Interviewer: A lone tyrosine stands out among the helices of this binding site. Whose is it?

Designer: It belongs to our target, the C-terminal region of a transcriptional repressor from Klenkia marina. The binder is a nanobody. Every complex here is a computed model, and every outcome is a prediction, not a measurement.

Interviewer: The target sequence: MEDVLLAVLRTEPGPRPLPPVTSLREFLVATLSRTARGTAEPGVRRAATELLAAAAGDERIDEAFGDALADVRAEGHRWIAQARERGELRDDVDADTLLDLVAGAAYYPLLWRGRALAEDRVAAVVDLLLDGAARR

The starting nanobody: QVQLVESGGGLVQPGGSLRLSCAASGFTFSRYLMNWYRQVPGQGLEWVTSIFSNGAARYADSVKGRFTVSRDNPKSTVSLQMNSLKPEDTGVYYCMALFVALPPDYHWGQGTQVTVSS

Structure prediction before any mutation:
Amino acid sequence: MEDVLLAVLRTEPGPRPLPPVTSLREFLVATLSRTARGTAEPGVRRAATELLAAAAGDERIDEAFGDALADVRAEGHRWIAQARERGELRDDVDADTLLDLVAGAAYYPLLWRGRALAEDRVAAVVDLLLDGAARR
Amino acid sequence: QVQLVESGGGLVQPGGSLRLSCAASGFTFSRYLMNWYRQVPGQGLEWVTSIFSNGAARYADSVKGRFTVSRDNPKSTVSLQMNSLKPEDTGVYYCMALFVALPPDYHWGQGTQVTVSS
Repeated sequence: MEDVLLAVLRTEPGPRPLPPVTSLREFLVATLSRTARGTAEPGVRRAATELLAAAAGDERIDEAFGDALADVRAEGHRWIAQARERGELRDDVDADTLLDLVAGAAYYPLLWRGRALAEDRVAAVVDLLLDGAARR
Repeated sequence: QVQLVESGGGLVQPGGSLRLSCAASGFTFSRYLMNWYRQVPGQGLEWVTSIFSNGAARYADSVKGRFTVSRDNPKSTVSLQMNSLKPEDTGVYYCMALFVALPPDYHWGQGTQVTVSS
């Protein structure tokens, strides 16, 4: 009999390095795929809701969380800047807005609907966002 | 290298006490929500308690009033004081660190066995 808990602990107990990527699209697909998988893990929904509730009631938690998120988002900002330098994005694309939309695709269904984003939906989501952000 | 190492498990009689400890290394401990989960034989993973970076804590109804979680951010440790133990508290207790992000960052310890039996 396979123990469900042992299977979870053995498969991927935490984030692993992203595979090598060569474009903004590849970066976003890899990032959102990892996020979809991670948000399906037991305990993530509960922990996320508890964190949001604590942050709403305690400014120190709110500020610490925001600072840590900024650190984590720096890689996405670098990829967006590179894509802009190559002329791939409209001039009015706001990097934080794009990254928020990517995160929202995973966390909104999880938090409000109790459903993790399916990994097979990731490419379609990223393509939808990038088609909207592309320079003509 | 990220590690979470639980200790303090053992065999105890009903009504007894145990103190579990979880030592963390390889990540910025103070930014993480620290959690205790337990695997009870024949059941799935059960959330026991969570403690936020500022020390605020939440508990499952089944352990409120009997268990107390604490953390020492400078030492990168979280502890679980378990009093008035019952046979139904028997299980493997896991420490788990979580940071909710894109993607989420989480780490599990290897677990420590707690057995409550006469």

How should I read the rounds?

Designer: Each is compared with the reference, the best design so far. Swapped residues are the binder's, and the residues they touch are the target's. Numbering runs sequentially along each chain, with no antibody scheme.

Interviewer: True or false: with Leu102→Gln and Tyr106→Met in CDR3, binding stays about equal?

Designer: False; it's predicted to be worse. In the reference, Leu102 nestles among Thr31, Thr35, Val102 and Ala103, while Tyr106 meets Pro13 and Glu41. The variant can't be placed reliably. Polar glutamine may suit that largely nonpolar patch poorly, but neither swap is tested alone.

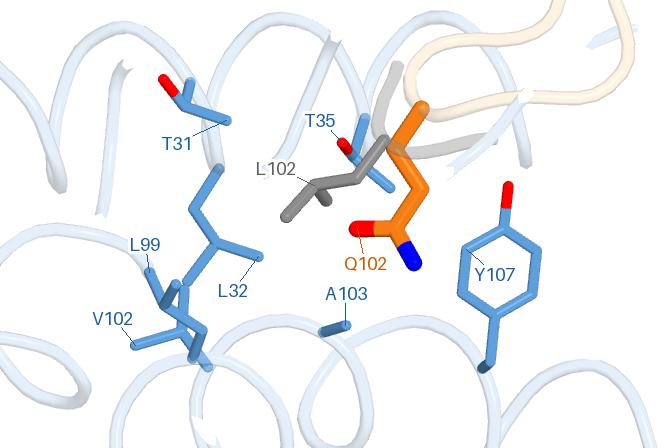
Leu102→Gln near Thr31, Thr35 and Val102, with the old side chain gray, the new one orange and target residues blue. These views use one predicted model apiece and draw its polar contacts as dashes; the text follows the consensus of the predictions, so the two can differ.

Interviewer: Do Leu98→Thr and Pro104→Thr, also in CDR3, improve binding, or are they a liability?

Designer: A predicted liability. Leu98 covers Val44 and Ala47, and Pro104 rests on Thr35 and Gly38. No dependable pose emerges, perhaps because threonine offers less nonpolar surface than leucine and less rigidity than proline.

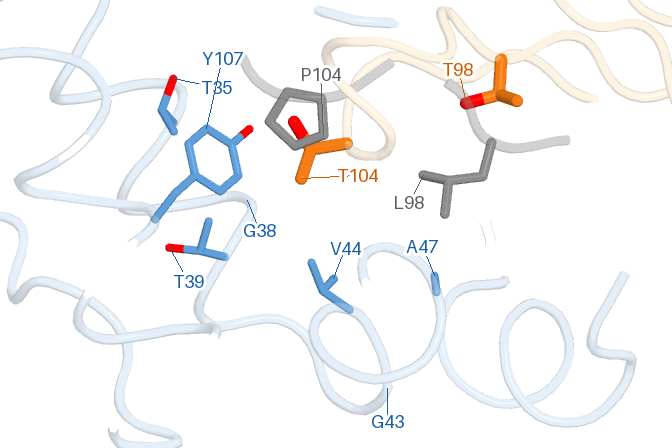
Leu98→Thr and Pro104→Thr with the target's Thr35, Gly38, Val44 and Ala47.

Interviewer: Where does Ala56→Asn in CDR2, with Phe99→Leu in CDR3, stand?

Designer: Ahead in predicted binding, so it becomes the reference. Ala56 has no stable partner, whereas asparagine's amide hydrogen-bonds to Asp58. Leu99 only grazes Ala68, giving up phenylalanine's packing on Phe65, Ala68 and Val72. The binder's Met96 also reaches Val44. The new bond may help, though the credit can't be divided.

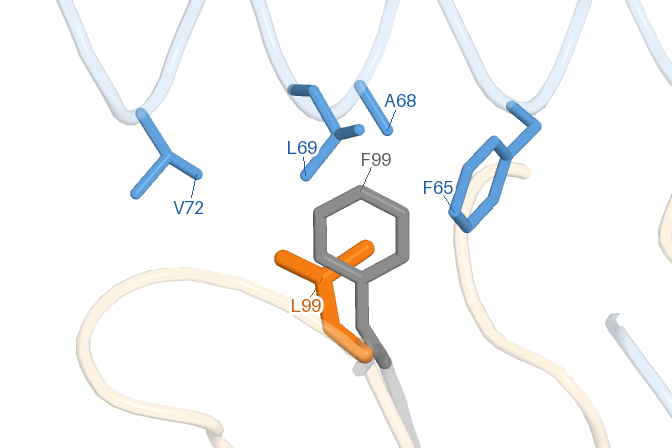
Phe99→Leu beside the target's Phe65, Ala68 and Val72.

Interviewer: Do Asn56→Phe and Leu99→Phe cost us anything?

Designer: Yes, a large predicted loss. Phe56 leans on Ile61 but can't hydrogen-bond to Asp58. Phe99 regains Ala68 and Val72, while the binder's Met96 loses Val44. More aromatic packing is apparently no guarantee of a better fit.

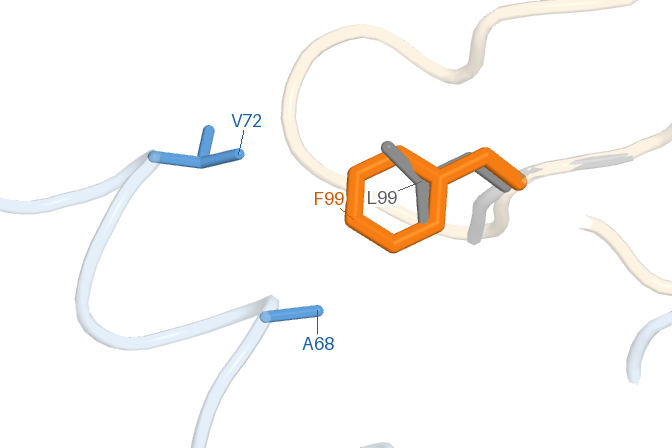
Leu99→Phe beside the target's Ala68 and Val72.

Interviewer: Categorise Phe52→Leu in CDR2 with Tyr106→Val: affinity-enhancing, reducing or neutral?

Designer: Enhancing, by prediction, and both carry forward. Leu52 lets go of Glu50 but keeps the hydrophobic Leu51, Ala54 and Ile61. Val106 retains Glu41 and trades Gly38 for Val44. The binder's Leu33 gains Leu51, and its Arg58 gains Ala54. Smaller side chains may let the surfaces settle closer.

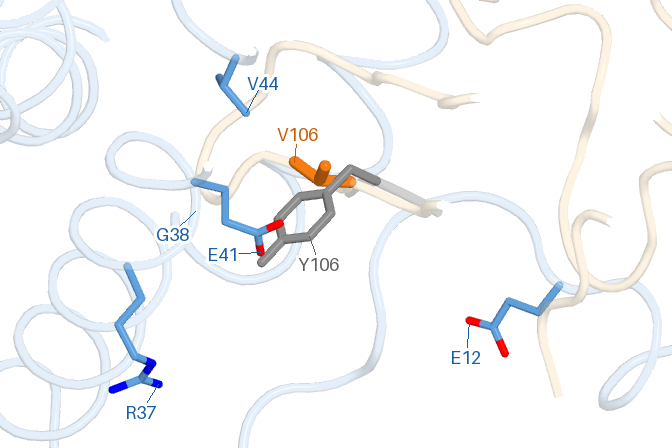
Tyr106→Val near the target's Gly38, Glu41 and Val44.

Interviewer: Asn56→Ile with Arg58→His, both in CDR2, binds about as well as the reference. True or false?

Designer: False; it's modelled as far worse. Asn56 by now only brushes the target, and isoleucine adds packing on Ile61. But Arg58 forms a salt bridge with Glu50 and lies along Ala53 and Ala54. Shorter, mostly neutral histidine keeps only Ala54, a plausible source of the loss.

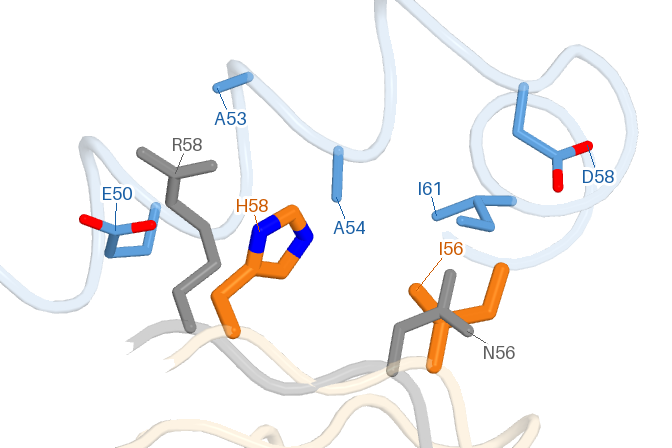
Asn56→Ile and Arg58→His with the target's Glu50, Ala54 and Ile61.

Interviewer: Are Leu98→Arg and Pro104→Asn an improvement or a liability?

Designer: A severe liability in the prediction. Leu98 sits on Ala47, and Pro104 on Thr35 and Gly38; the variant has no trustworthy pose. For a second time both positions turn polar, which suggests at least one needs nonpolar character.

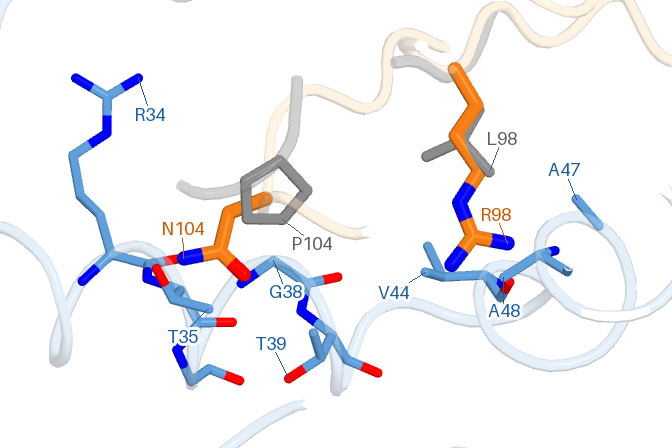
Leu98→Arg and Pro104→Asn laid onto the earlier pose, near Thr35, Gly38 and Ala47.

Interviewer: Where do Tyr32→Val in CDR1 and Leu98→Ile leave us?

Designer: Behind the reference in expected binding. Neither residue at 32 holds a steady contact, and Ile98 adds Val44 to Ala47. However, the pose shifts: the binder's Tyr37 loses its hydrogen bond to Gly43's backbone, and its Leu33 leaves Leu51. Isoleucine branches nearer the backbone, so shape may matter, though either swap could be responsible.

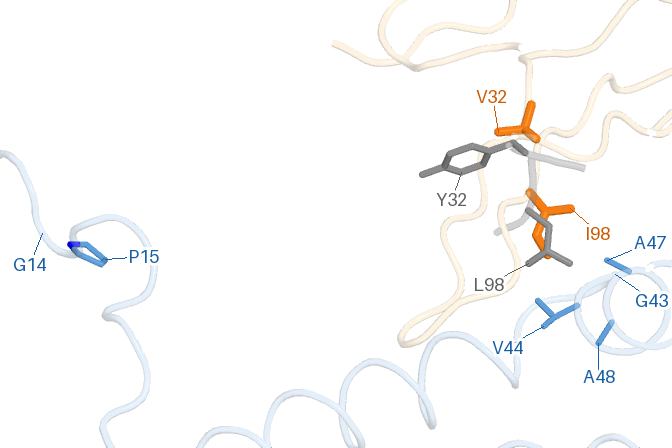
Tyr32→Val and Leu98→Ile with the target's Gly14, Pro15, Val44 and Ala47.

Interviewer: Is there a cost to Asn54→Asp in CDR2 with Leu102→Val?

Designer: Yes, predicted binding falls sharply, and the nanobody docks differently. Asn54 touches Ile61, but Asp54 lands near Glu12, where like charges repel. The binder's Val102 abandons leucine's patch for Phe65 and Tyr107, hydrogen-bonding to the latter through its backbone. Either the charge or the shorter side chain might upset the original pose.

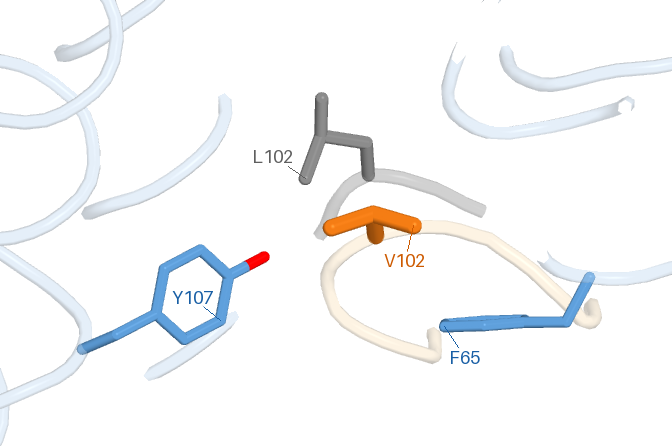
Leu102→Val near the target's Phe65 and Tyr107, with the old binder laid onto the new pose.

Interviewer: Which category fits Arg31→His in CDR1 with Pro104→Leu?

Designer: Affinity-enhancing, as computed, making this the reference. Arg31 by now merely skims Asp67 and Ala68; His31 packs against Ala68 and Asp71 and hydrogen-bonds to Asp71. Leu104 keeps Thr35 and Gly38 and extends to Tyr107, the site's lone tyrosine. It also forms a backbone hydrogen bond with Thr35; unlike proline, leucine has a backbone NH to offer. Both swaps could contribute.

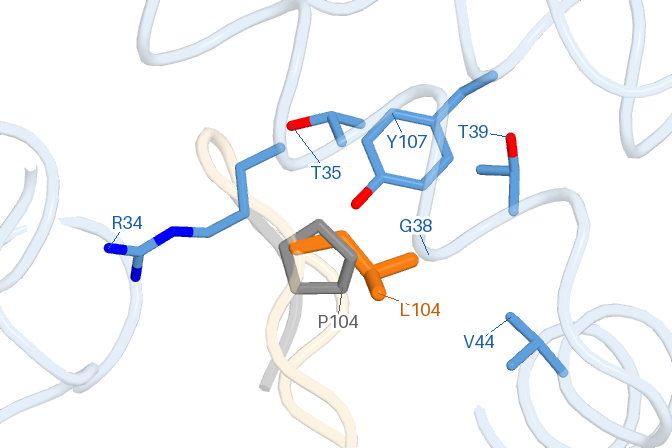
Pro104→Leu among the target's Thr35, Gly38 and Tyr107.

Interviewer: True or false: Tyr32→Arg with Arg58→Lys leaves binding about equal?

Designer: False; the prediction is much worse. Tyr32 lightly touches Gly14 and Pro15, while Arg32 finds no lasting partner. Lys58 preserves the Glu50 salt bridge but drops Ala53 and Ala54. Arginine's broader shape may matter alongside its charge, or losing tyrosine may be the problem.

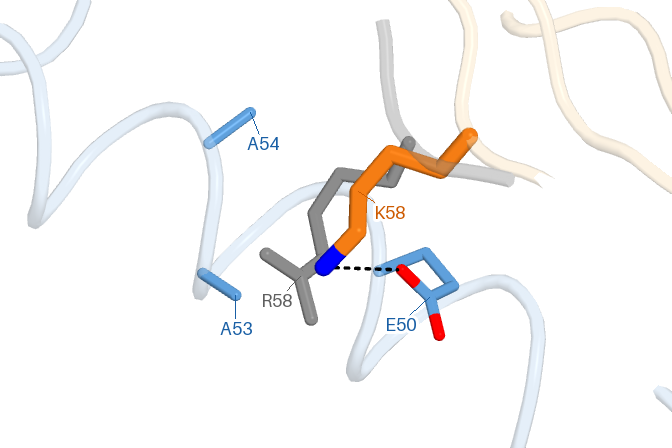
Arg58→Lys beside the target's Glu50, Ala53 and Ala54.

Interviewer: Do Asn35→Trp in CDR1 and Ser50→His in CDR2 help or hurt?

Designer: They're predicted to hurt badly. Both original residues scarcely reach the target. Trp35 packs against Ala47 and His50 hydrogen-bonds to Glu50, but the pose moves and the binder's Leu52 loses Leu51 and Ala54. The added bulk probably pushes existing contacts apart.

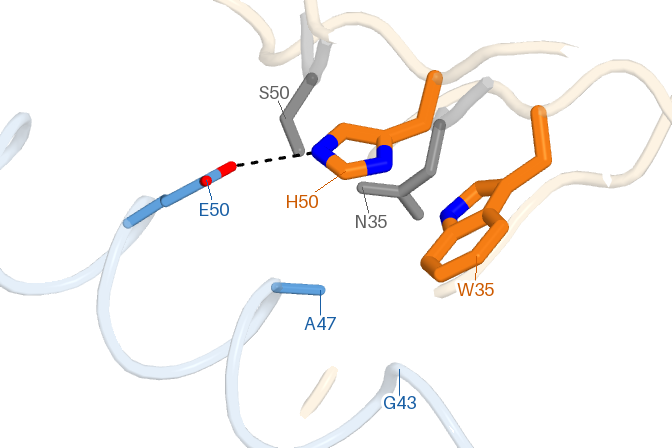
Asn35→Trp and Ser50→His near the target's Gly43, Ala47 and Glu50.

Interviewer: Where does Tyr32→Ile, with Ala101→Leu in CDR3, stand?

Designer: Far behind in predicted binding, with no credible pose. Ala101 touches Val72 while its backbone hydrogen-bonds to Tyr107, so there may be little room for leucine. Losing Tyr32, despite its faint contacts, could also matter.

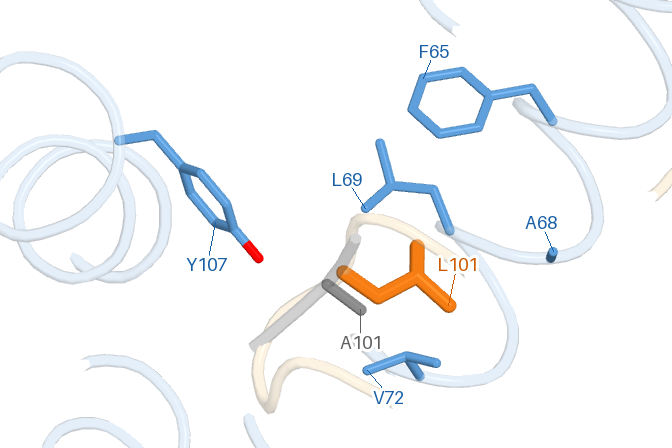
Ala101→Leu near the target's Phe65, Val72 and Tyr107.

Interviewer: Do we give up anything with Pro103→Val and Asp105→Phe in CDR3?

Designer: Yes, a great deal of expected binding. Pro103 lies against Thr31 and Arg34, and Asp105 against Pro15. The variant's placement is uncertain, so contacts can't explain the drop. Proline may be holding the loop in shape.

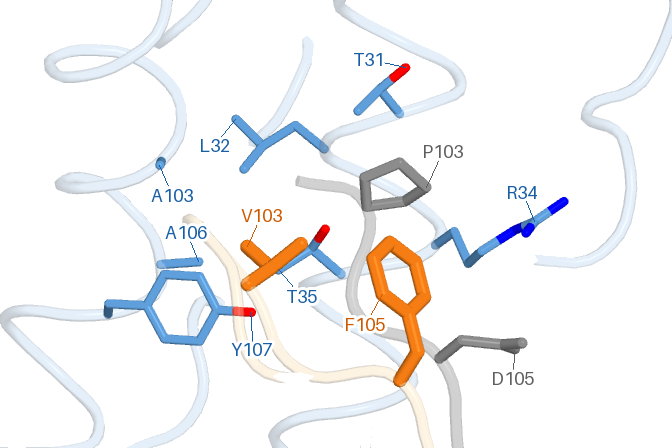
Pro103→Val and Asp105→Phe laid onto the earlier pose, near Thr31, Arg34 and Thr35.

Interviewer: How would you categorise Tyr32→Phe with Asn56→Arg?

Designer: Affinity-neutral in the models, so the reference stays. Phe32 keeps the ring, though it has no steady contact. Arg56 retains asparagine's packing on Ile61 and adds a salt bridge to Asp58, while the binder's Asp105 loses Pro15. Gains and losses may cancel.

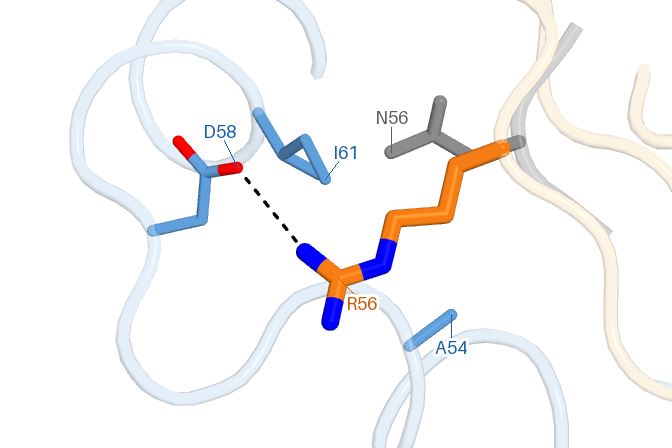
Asn56→Arg beside the target's Ala54, Asp58 and Ile61.

Interviewer: His31→Phe with Leu102→Ile binds about as well as the reference. True or false?

Designer: False; it's predicted to bind worse. Phe31 still covers Ala68 and Asp71 but can't make histidine's hydrogen bond. Ile102 keeps Thr31 and Ala103, exchanging the target's Val102 for Thr35 and Tyr107. The missing bond or the altered branching could explain it.

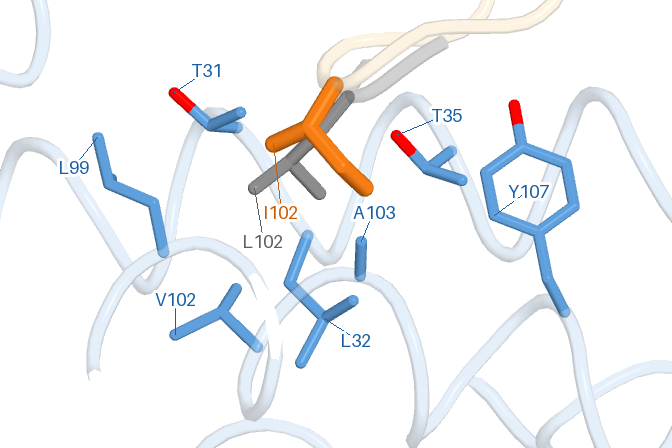
Leu102→Ile among the target's Thr31, Thr35, Val102, Ala103 and Tyr107.

Interviewer: Which design comes out best?

Designer: The one combining Arg31→His, Phe52→Leu, Ala56→Asn, Phe99→Leu, Pro104→Leu and Tyr106→Val. Its modelled interface is confident, and it's predicted to bind far better than the start.

Its sequence: QVQLVESGGGLVQPGGSLRLSCAASGFTFSHYLMNWYRQVPGQGLEWVTSILSNGNARYADSVKGRFTVSRDNPKSTVSLQMNSLKPEDTGVYYCMALLVALPLDVHWGQGTQVTVSS

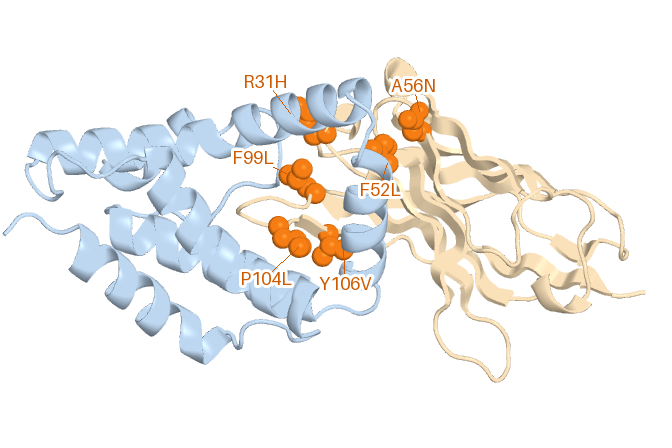
The whole final complex, with the target pale blue, the binder pale orange and side chains that differ from the start as orange spheres.

Interviewer: So what does this target want from a binder?

Designer: The swaps come in pairs, so single-position preferences are inferences. The predictions favor a largely nonpolar CDR3 against the helices: Leu98 on Val44 and Ala47, Leu102 on Thr31, Val102 and Ala103, Pro103 on Arg34, and compact Val106 on Val44. The binder's Val100, small Ala101 and Leu104 gather around the target's Tyr107, and its Leu52 covers Leu51, Ala54 and Ile61.

For the target's acidic residues, they favor polar partners: His31 for Asp71, Arg58 for Glu50, and asparagine or arginine at 56, near Asp58. An aromatic ring at binder position 32 seems worth keeping.

They discourage polar replacements at 98, 102 and 104, extra bulk at 35, 50 and 101, hydrophobic bulk at 56 and negative charge at 54. Even similar side chains at 58, 98 and 102 appear only in variants predicted to bind worse, so a new contact is best judged alongside what it displaces.